The target was ribose-5-phosphate isomerase from *Clostridium kluyveri*, and the binder was a nanobody; both chains are numbered sequentially.

Target: MKRYFTDKEKVYCKIIDILCEYKGLHKQDLLQILKDRSCKHLYFLLIKKYKCCDLELIQKDFPLLNKNNIKNNIKKAEEKLLLNKHIREMYFEAEEILNKAK

Starting nanobody: QVQLVESGGGLVQAGGSLRLSCAASERLDRYNVMGWFRQAPGKEREFVAAISLSSGSTDYADSVKGRFTISRDNNKNTISLQMNSLKPEDTAVYYCAAIEEVSSFGDGGPLFHWGQGTQVTVSS

The structures and effects described below were all computed by a structural model; they are plausible, but none has been verified by experiment.

### Trial 1: Leu111Lys

The starting design served as the first reference. Leu111, in the nanobody's third binding loop (CDR3), packed against the target's Leu45, Lys49, Glu78, Leu81 and Tyr91, a largely greasy setting. The substitution put a long, positively charged side chain there.

The variant was far inferior to the reference by the score, and the starting design was kept. The model gave no reliable placement for the complex, so there were no new contacts to read. A likely reason is that lysine's charge was poorly suited to a site lined by Leu45, Leu81 and Tyr91, with the target's own Lys49 alongside.

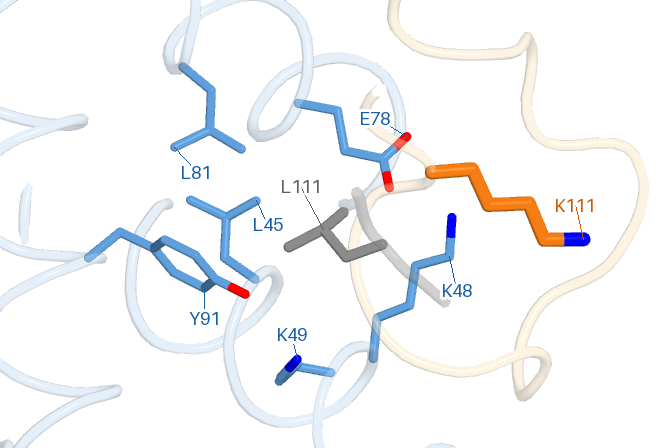
Close-up of Leu111Lys, with the old side chain in gray, the new one in orange and the target's Leu45, Lys48, Lys49, Glu78, Leu81 and Tyr91 in blue. The close-ups each come from a single predicted structure, whose polar contacts are dashed; a bond that most other predictions lack is treated as absent in the text.

### Trial 2: Glu101Leu

Glu101, also in CDR3, packed on the target's Lys75 and formed a salt bridge with it. Leucine kept a side chain of moderate size but gave up the charge.

By the model, this variant was more likely to bind than the reference, and it became the new reference. Leu101 still packed on Lys75, though without the salt bridge. Elsewhere, the binder's Val33 gained a contact with the target's Glu79, and Gly109 a backbone hydrogen bond to Lys48, while Ser52 lost its hydrogen bond to Glu79. Losing a salt bridge would normally be expected to cost something. One possible offset is that an acid was removed from the neighborhood of the target's Glu78.

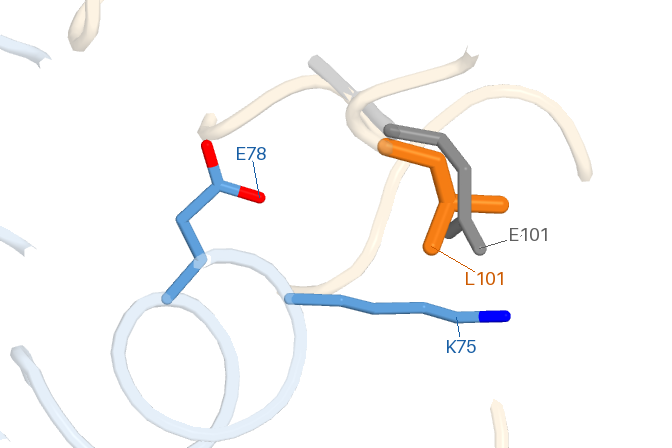
Close-up of Glu101Leu beside the target's Lys75 and Glu78.

### Trial 3: Val102Leu and Leu111Glu

Two CDR3 residues changed together. In the reference, Val102 packed on the target's Lys71, Ile74 and Lys75, and its backbone hydrogen-bonded to Glu78. Leu111 packed on Leu45, Glu78, Leu81 and Tyr91.

Predicted affinity decreased greatly, and the reference stood. Leu102 kept only its packing on Lys71, while Glu111 held no steady contact with the target. The pair cannot be separated here, but a negative charge at 111, close to the target's Glu78 and among greasy side chains, was probably unfavorable.

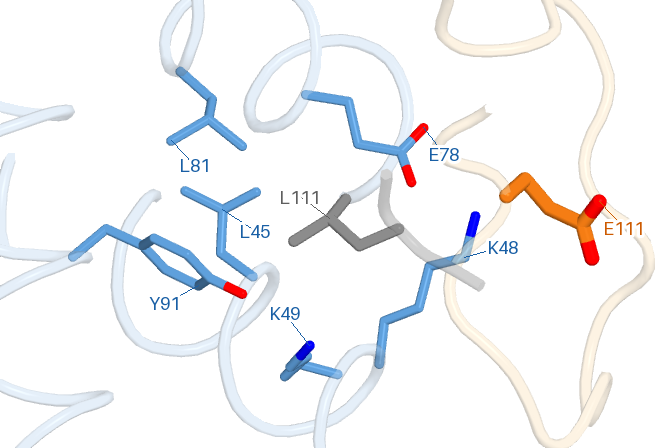
Close-up of Leu111Glu, with the target's Leu45, Lys48, Lys49, Glu78, Leu81 and Tyr91.

### Trial 4: Phe105Tyr and Phe112Leu

Both substitutions replaced a CDR3 phenylalanine. Phe105 had packed on the target's Cys53, Asp54, Leu55, Lys67 and Ile70; Phe112 had packed on Leu81, Leu82, Tyr91 and Phe92.

The variant was inferior by the score, and the reference was unchanged. Tyr105 no longer held any steady target contact, whereas Leu112 kept Leu81, Leu82 and Phe92. Backbone hydrogen bonds from the binder's Asp107 and Gly109 to the target's Lys48 were also lost. The vacated contacts around position 105 may account for the decline, though the two edits were not tested apart here.

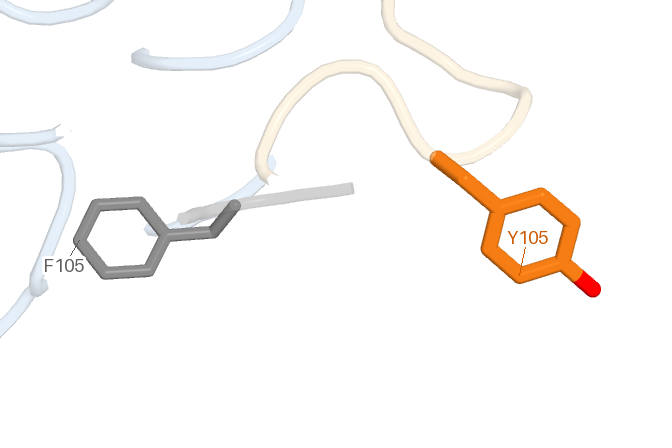
Close-up of Phe105Tyr, with the old binder laid onto the new pose; no target residue lies close enough to be drawn.

### Trial 5: Val102Met

Val102 was changed alone, from the same packing on the target's Lys71, Ile74 and Lys75 and the same backbone hydrogen bond to Glu78. Methionine is longer and more flexible, but still nonpolar.

Predicted affinity was essentially unchanged, and the reference was retained. Met102 made only slight contact with Lys71, and the binder's Val33 lost its packing on Leu83. The contacts do not explain why so much could be lost at so little predicted cost.

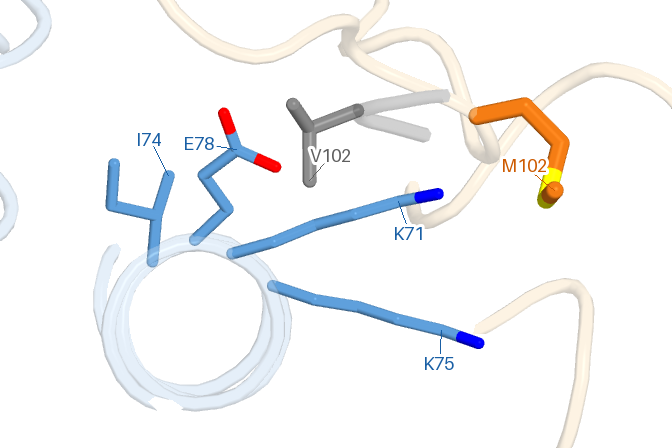
Close-up of Val102Met near the target's Lys71, Ile74, Lys75 and Glu78.

### Trial 6: Val102Asp

The same valine was next replaced by aspartate, which is similar in size but negatively charged.

By the model, this variant was about as likely to bind as the reference, which therefore remained in place. Asp102 had no steady contact with the target. Ser52 gained a hydrogen bond to and packing on the target's Glu79, and Ser103 a hydrogen bond to Lys48; Val33 lost its contacts with Glu79 and Leu83, and Ile99 its contact with Leu81. These gains may have offset the losses.

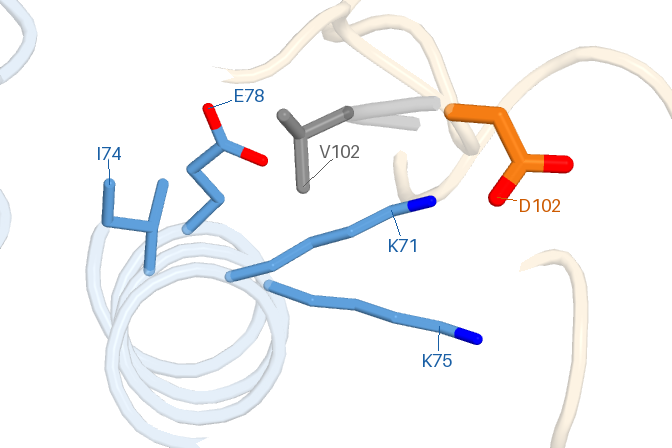
Close-up of Val102Asp near the target's Lys71, Ile74, Lys75 and Glu78.

### Trial 7: Glu100Lys

Glu100, in CDR3, sat at the margin of the interface, with only a glancing contact to the target's Glu78. The substitution reversed its charge.

The score did not distinguish this variant from the reference, which was kept. Lys100 touched Glu78 as lightly as its predecessor had. Other contacts shifted: Ser52 gained a hydrogen bond to Glu79, and Ser103 a backbone hydrogen bond to Lys71, while Gly109 lost its backbone bond to Lys48, Leu111 its packing on Leu45 and Phe112 its packing on Tyr91. With so little contact at position 100, either charge was probably of small consequence.

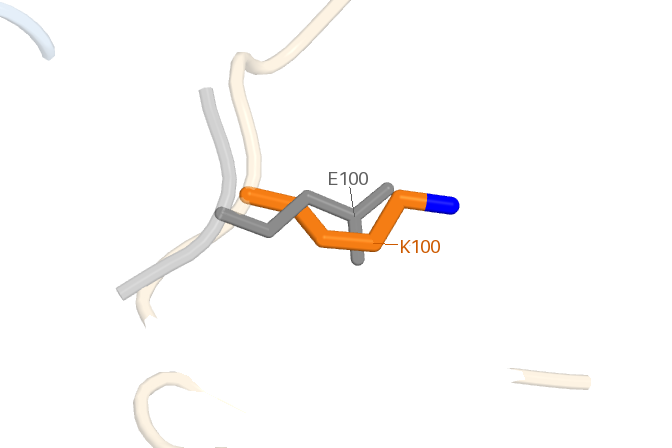
Close-up of Glu100Lys, with no target residue close enough to be drawn.

### Trial 8: Val33Ala and Gly108Thr

Val33, in the first binding loop (CDR1), packed on the target's Glu79, Leu82 and Leu83. Gly108, in CDR3, contributed a backbone hydrogen bond to Lys51. One substitution shortened a side chain; the other added one.

The variant was less likely to bind, by the model, and was not carried forward. Ala33 packed only on Leu82, whereas Thr108 preserved the backbone bond to Lys51. The smaller alanine probably filled less of the space beside Leu83, but the test did not isolate it.

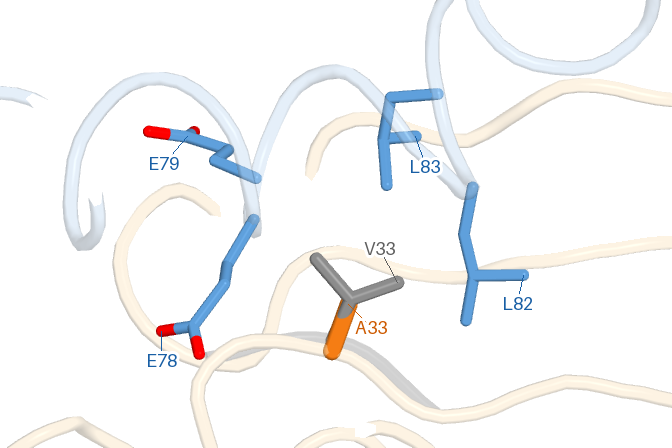
Close-up of Val33Ala, with the target's Glu78, Glu79, Leu82 and Leu83.

### Trial 9: Leu111Thr

Leu111, still packed on the target's Leu45, Glu78, Leu81 and Tyr91 in the reference, was replaced by the smaller, more polar threonine.

Predicted affinity fell sharply, leaving the reference as it was. Thr111 reached the same neighborhood but only grazed it, and backbone hydrogen bonds from Asp107 to Lys48 and from Gly108 to Lys51 disappeared. Threonine probably offered too little greasy surface for this site.

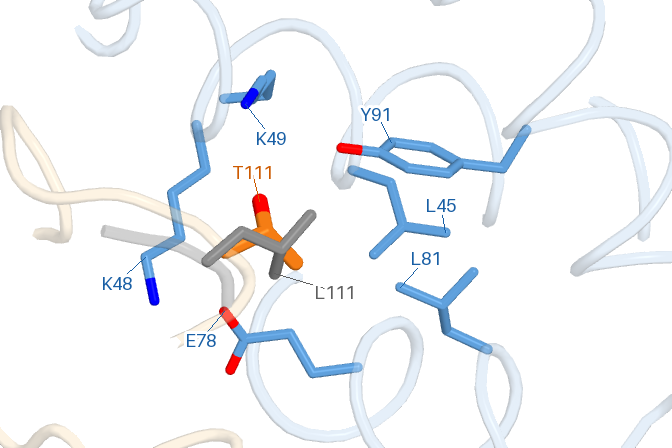
Close-up of Leu111Thr, with the target's Leu45, Lys48, Lys49, Glu78, Leu81 and Tyr91.

### Trial 10: Asp59Thr

Asp59, in the second binding loop (CDR2), packed on the target's Leu83 and formed a salt bridge with Arg88. Threonine is of similar size but uncharged.

The variant was much inferior by the score, and the reference held. Thr59 still packed on Leu83, but the salt bridge was gone; Val33 also lost its contacts with Glu79 and Leu83. The missing negative charge opposite Arg88 is the likeliest reason.

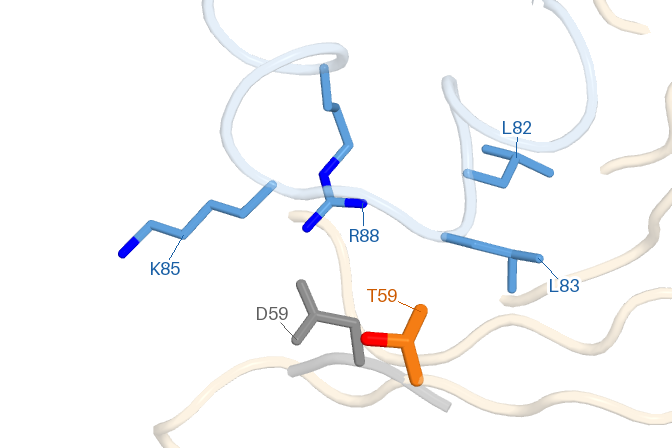
Close-up of Asp59Thr, with the target's Leu82, Leu83, Lys85 and Arg88.

### Trial 11: Val33Ile and Leu111Phe

Both substitutions enlarged a nonpolar side chain. Val33 packed on the target's Glu79, Leu82 and Leu83, and Leu111 on Leu45, Glu78, Leu81 and Tyr91.

By the model, the variant was far less likely to bind, and the reference was kept. No trustworthy pose emerged, so neither new residue's contacts could be assessed. Excess bulk at one or both positions is a possible cause, but the trial could not say which.

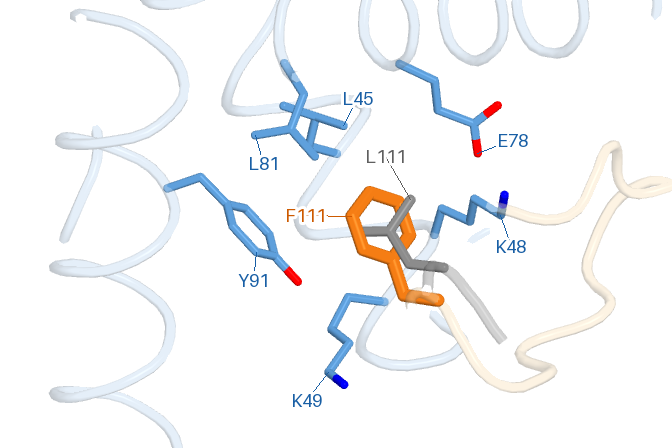
Close-up of Leu111Phe, with the target's Leu45, Lys48, Lys49, Glu78, Leu81 and Tyr91.

### Trial 12: Ile51Met and Asp59Tyr

Two CDR2 residues changed. Ile51 had only brushed the target's Leu83, while Asp59 packed on Leu83 and paired with Arg88.

A large decrease in predicted affinity followed, and the reference remained. Met51 made no steady contact; Tyr59 packed on Leu83 but formed no salt bridge. New contacts elsewhere, including a hydrogen bond from Ser54 to Lys75, did not compensate. Loss of the charge at 59 again offers a plausible reason, though the edits were made together.

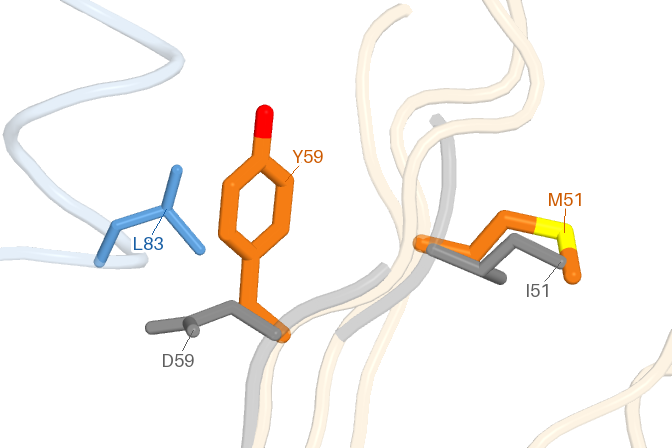
Close-up of Asp59Tyr and Ile51Met, with the old binder laid onto the new pose and the target's Leu83 drawn.

### Trial 13: Gly108Thr and Phe112Leu

Gly108 supplied a backbone hydrogen bond to the target's Lys51, and Phe112 packed on Leu81, Leu82, Tyr91 and Phe92. Both edits had appeared before, each with a different partner.

Together they were superior by the score, and this variant became the new reference, carrying Leu101, Thr108 and Leu112. Thr108 kept the backbone bond, and Leu112 kept all its packing except that on Tyr91. Val33 lost its contact with Glu79, and Asp107 its backbone bond to Lys48. The contacts do not explain the gain, nor can it be assigned to either edit.

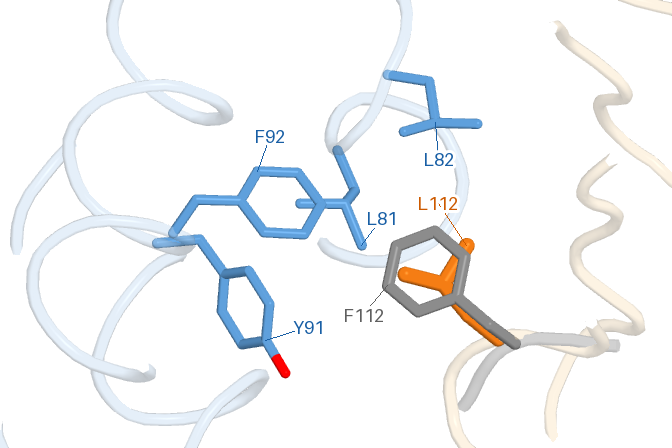
Close-up of Phe112Leu, with the target's Leu81, Leu82, Tyr91 and Phe92.

### Trial 14: Ser52Tyr and Ser104Asp

Ser52, in CDR2, lightly touched the target's Leu83, and Ser104, in CDR3, lightly touched Lys71. The substitutions introduced a bulky aromatic ring and a negative charge.

This variant was much less likely to bind, by the model, so the reference stayed. The pose was too uncertain to yield contacts. Tyrosine's bulk at position 52 may have been hard to accommodate, but the aspartate's share is unknown.

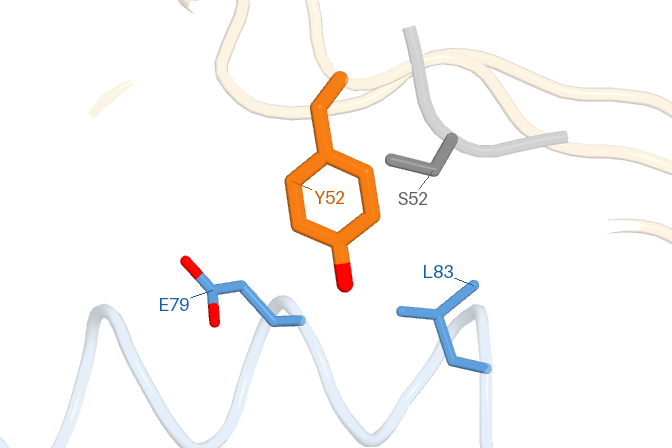
Close-up of Ser52Tyr, with the target's Glu79 and Leu83.

### Trial 15: Phe105Tyr

Phe105, packed on the target's Cys53, Asp54, Leu55, Lys67 and Ile70, was now changed on its own. Tyrosine keeps the ring and adds a hydroxyl.

Predicted affinity decreased, and the reference was not replaced. Tyr105 hydrogen-bonded to the backbone of Cys53 and Leu55 and packed on Cys53, Lys67 and Ile70, but no longer on Asp54 or Leu55. The added polarity probably suited this mostly nonpolar contact less well, despite the new hydrogen bonds.

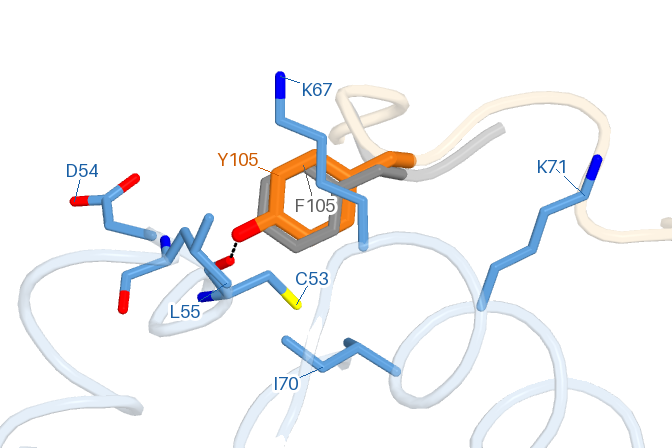
Close-up of Phe105Tyr, with the target's Cys53, Asp54, Leu55, Lys67, Ile70 and Lys71.

### Trial 16: Asp59Leu

Asp59, which packed on the target's Leu83 and formed a salt bridge with Arg88, was replaced by a nonpolar residue.

The variant was inferior by a wide margin, and the reference was unchanged. Leu59 packed on Leu83 but could not pair with Arg88, and the binder's Asp62 also lost its salt bridge with Lys85. Greasy contact alone evidently did not replace the lost charge in the model.

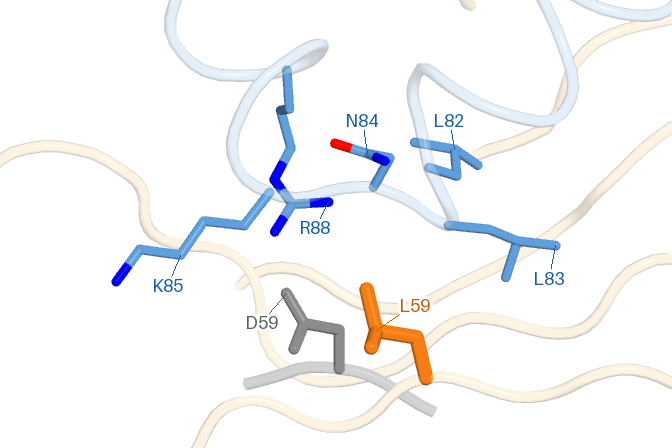
Close-up of Asp59Leu, with the target's Leu82, Leu83, Asn84, Lys85 and Arg88.

### The final design and its lessons

The overall best was the variant from trial 13, which differed from the starting design by Glu101Leu, Gly108Thr and Phe112Leu and was far superior to it by the score.

Final nanobody: QVQLVESGGGLVQAGGSLRLSCAASERLDRYNVMGWFRQAPGKEREFVAAISLSSGSTDYADSVKGRFTISRDNNKNTISLQMNSLKPEDTAVYYCAAIELVSSFGDTGPLLHWGQGTQVTVSS

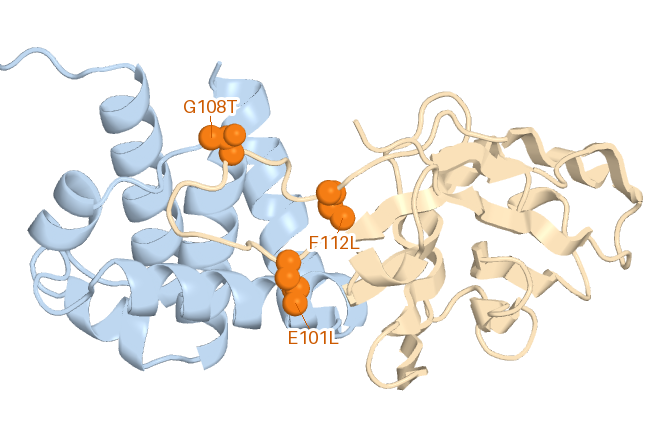
The whole final complex, with the target in pale blue, the binder in pale orange and the side chains that differ from the start shown as orange spheres.

The predictions favored a binder that joined a greasy CDR3 surface to a well-placed negative charge. Position 111 called for leucine: lysine and threonine alone were strongly disfavored, and glutamate and phenylalanine fared no better in pairs. Phenylalanine suited position 105, where even tyrosine cost predicted affinity. Position 112 accepted leucine against the target's Leu81, Leu82 and Phe92, although its benefit was never separated from that of Thr108.

At position 59, aspartate was favored opposite the target's Arg88; threonine and leucine each failed to replace it, as did tyrosine in a pair. Leucine was preferred to glutamate at position 101, even though it gave up a salt bridge with Lys75. Valine at 33 remained the safest choice, but its alternatives were tested only in pairs.

Positions 100 and 102 tolerated the single changes tried, including changes of charge, so they appear to offer freedom rather than a clear route to improvement. The main things to avoid were polar or charged replacements for Leu111 and the loss of Asp59's charge. Bulk at position 52 also deserves caution, though that evidence came from a paired edit.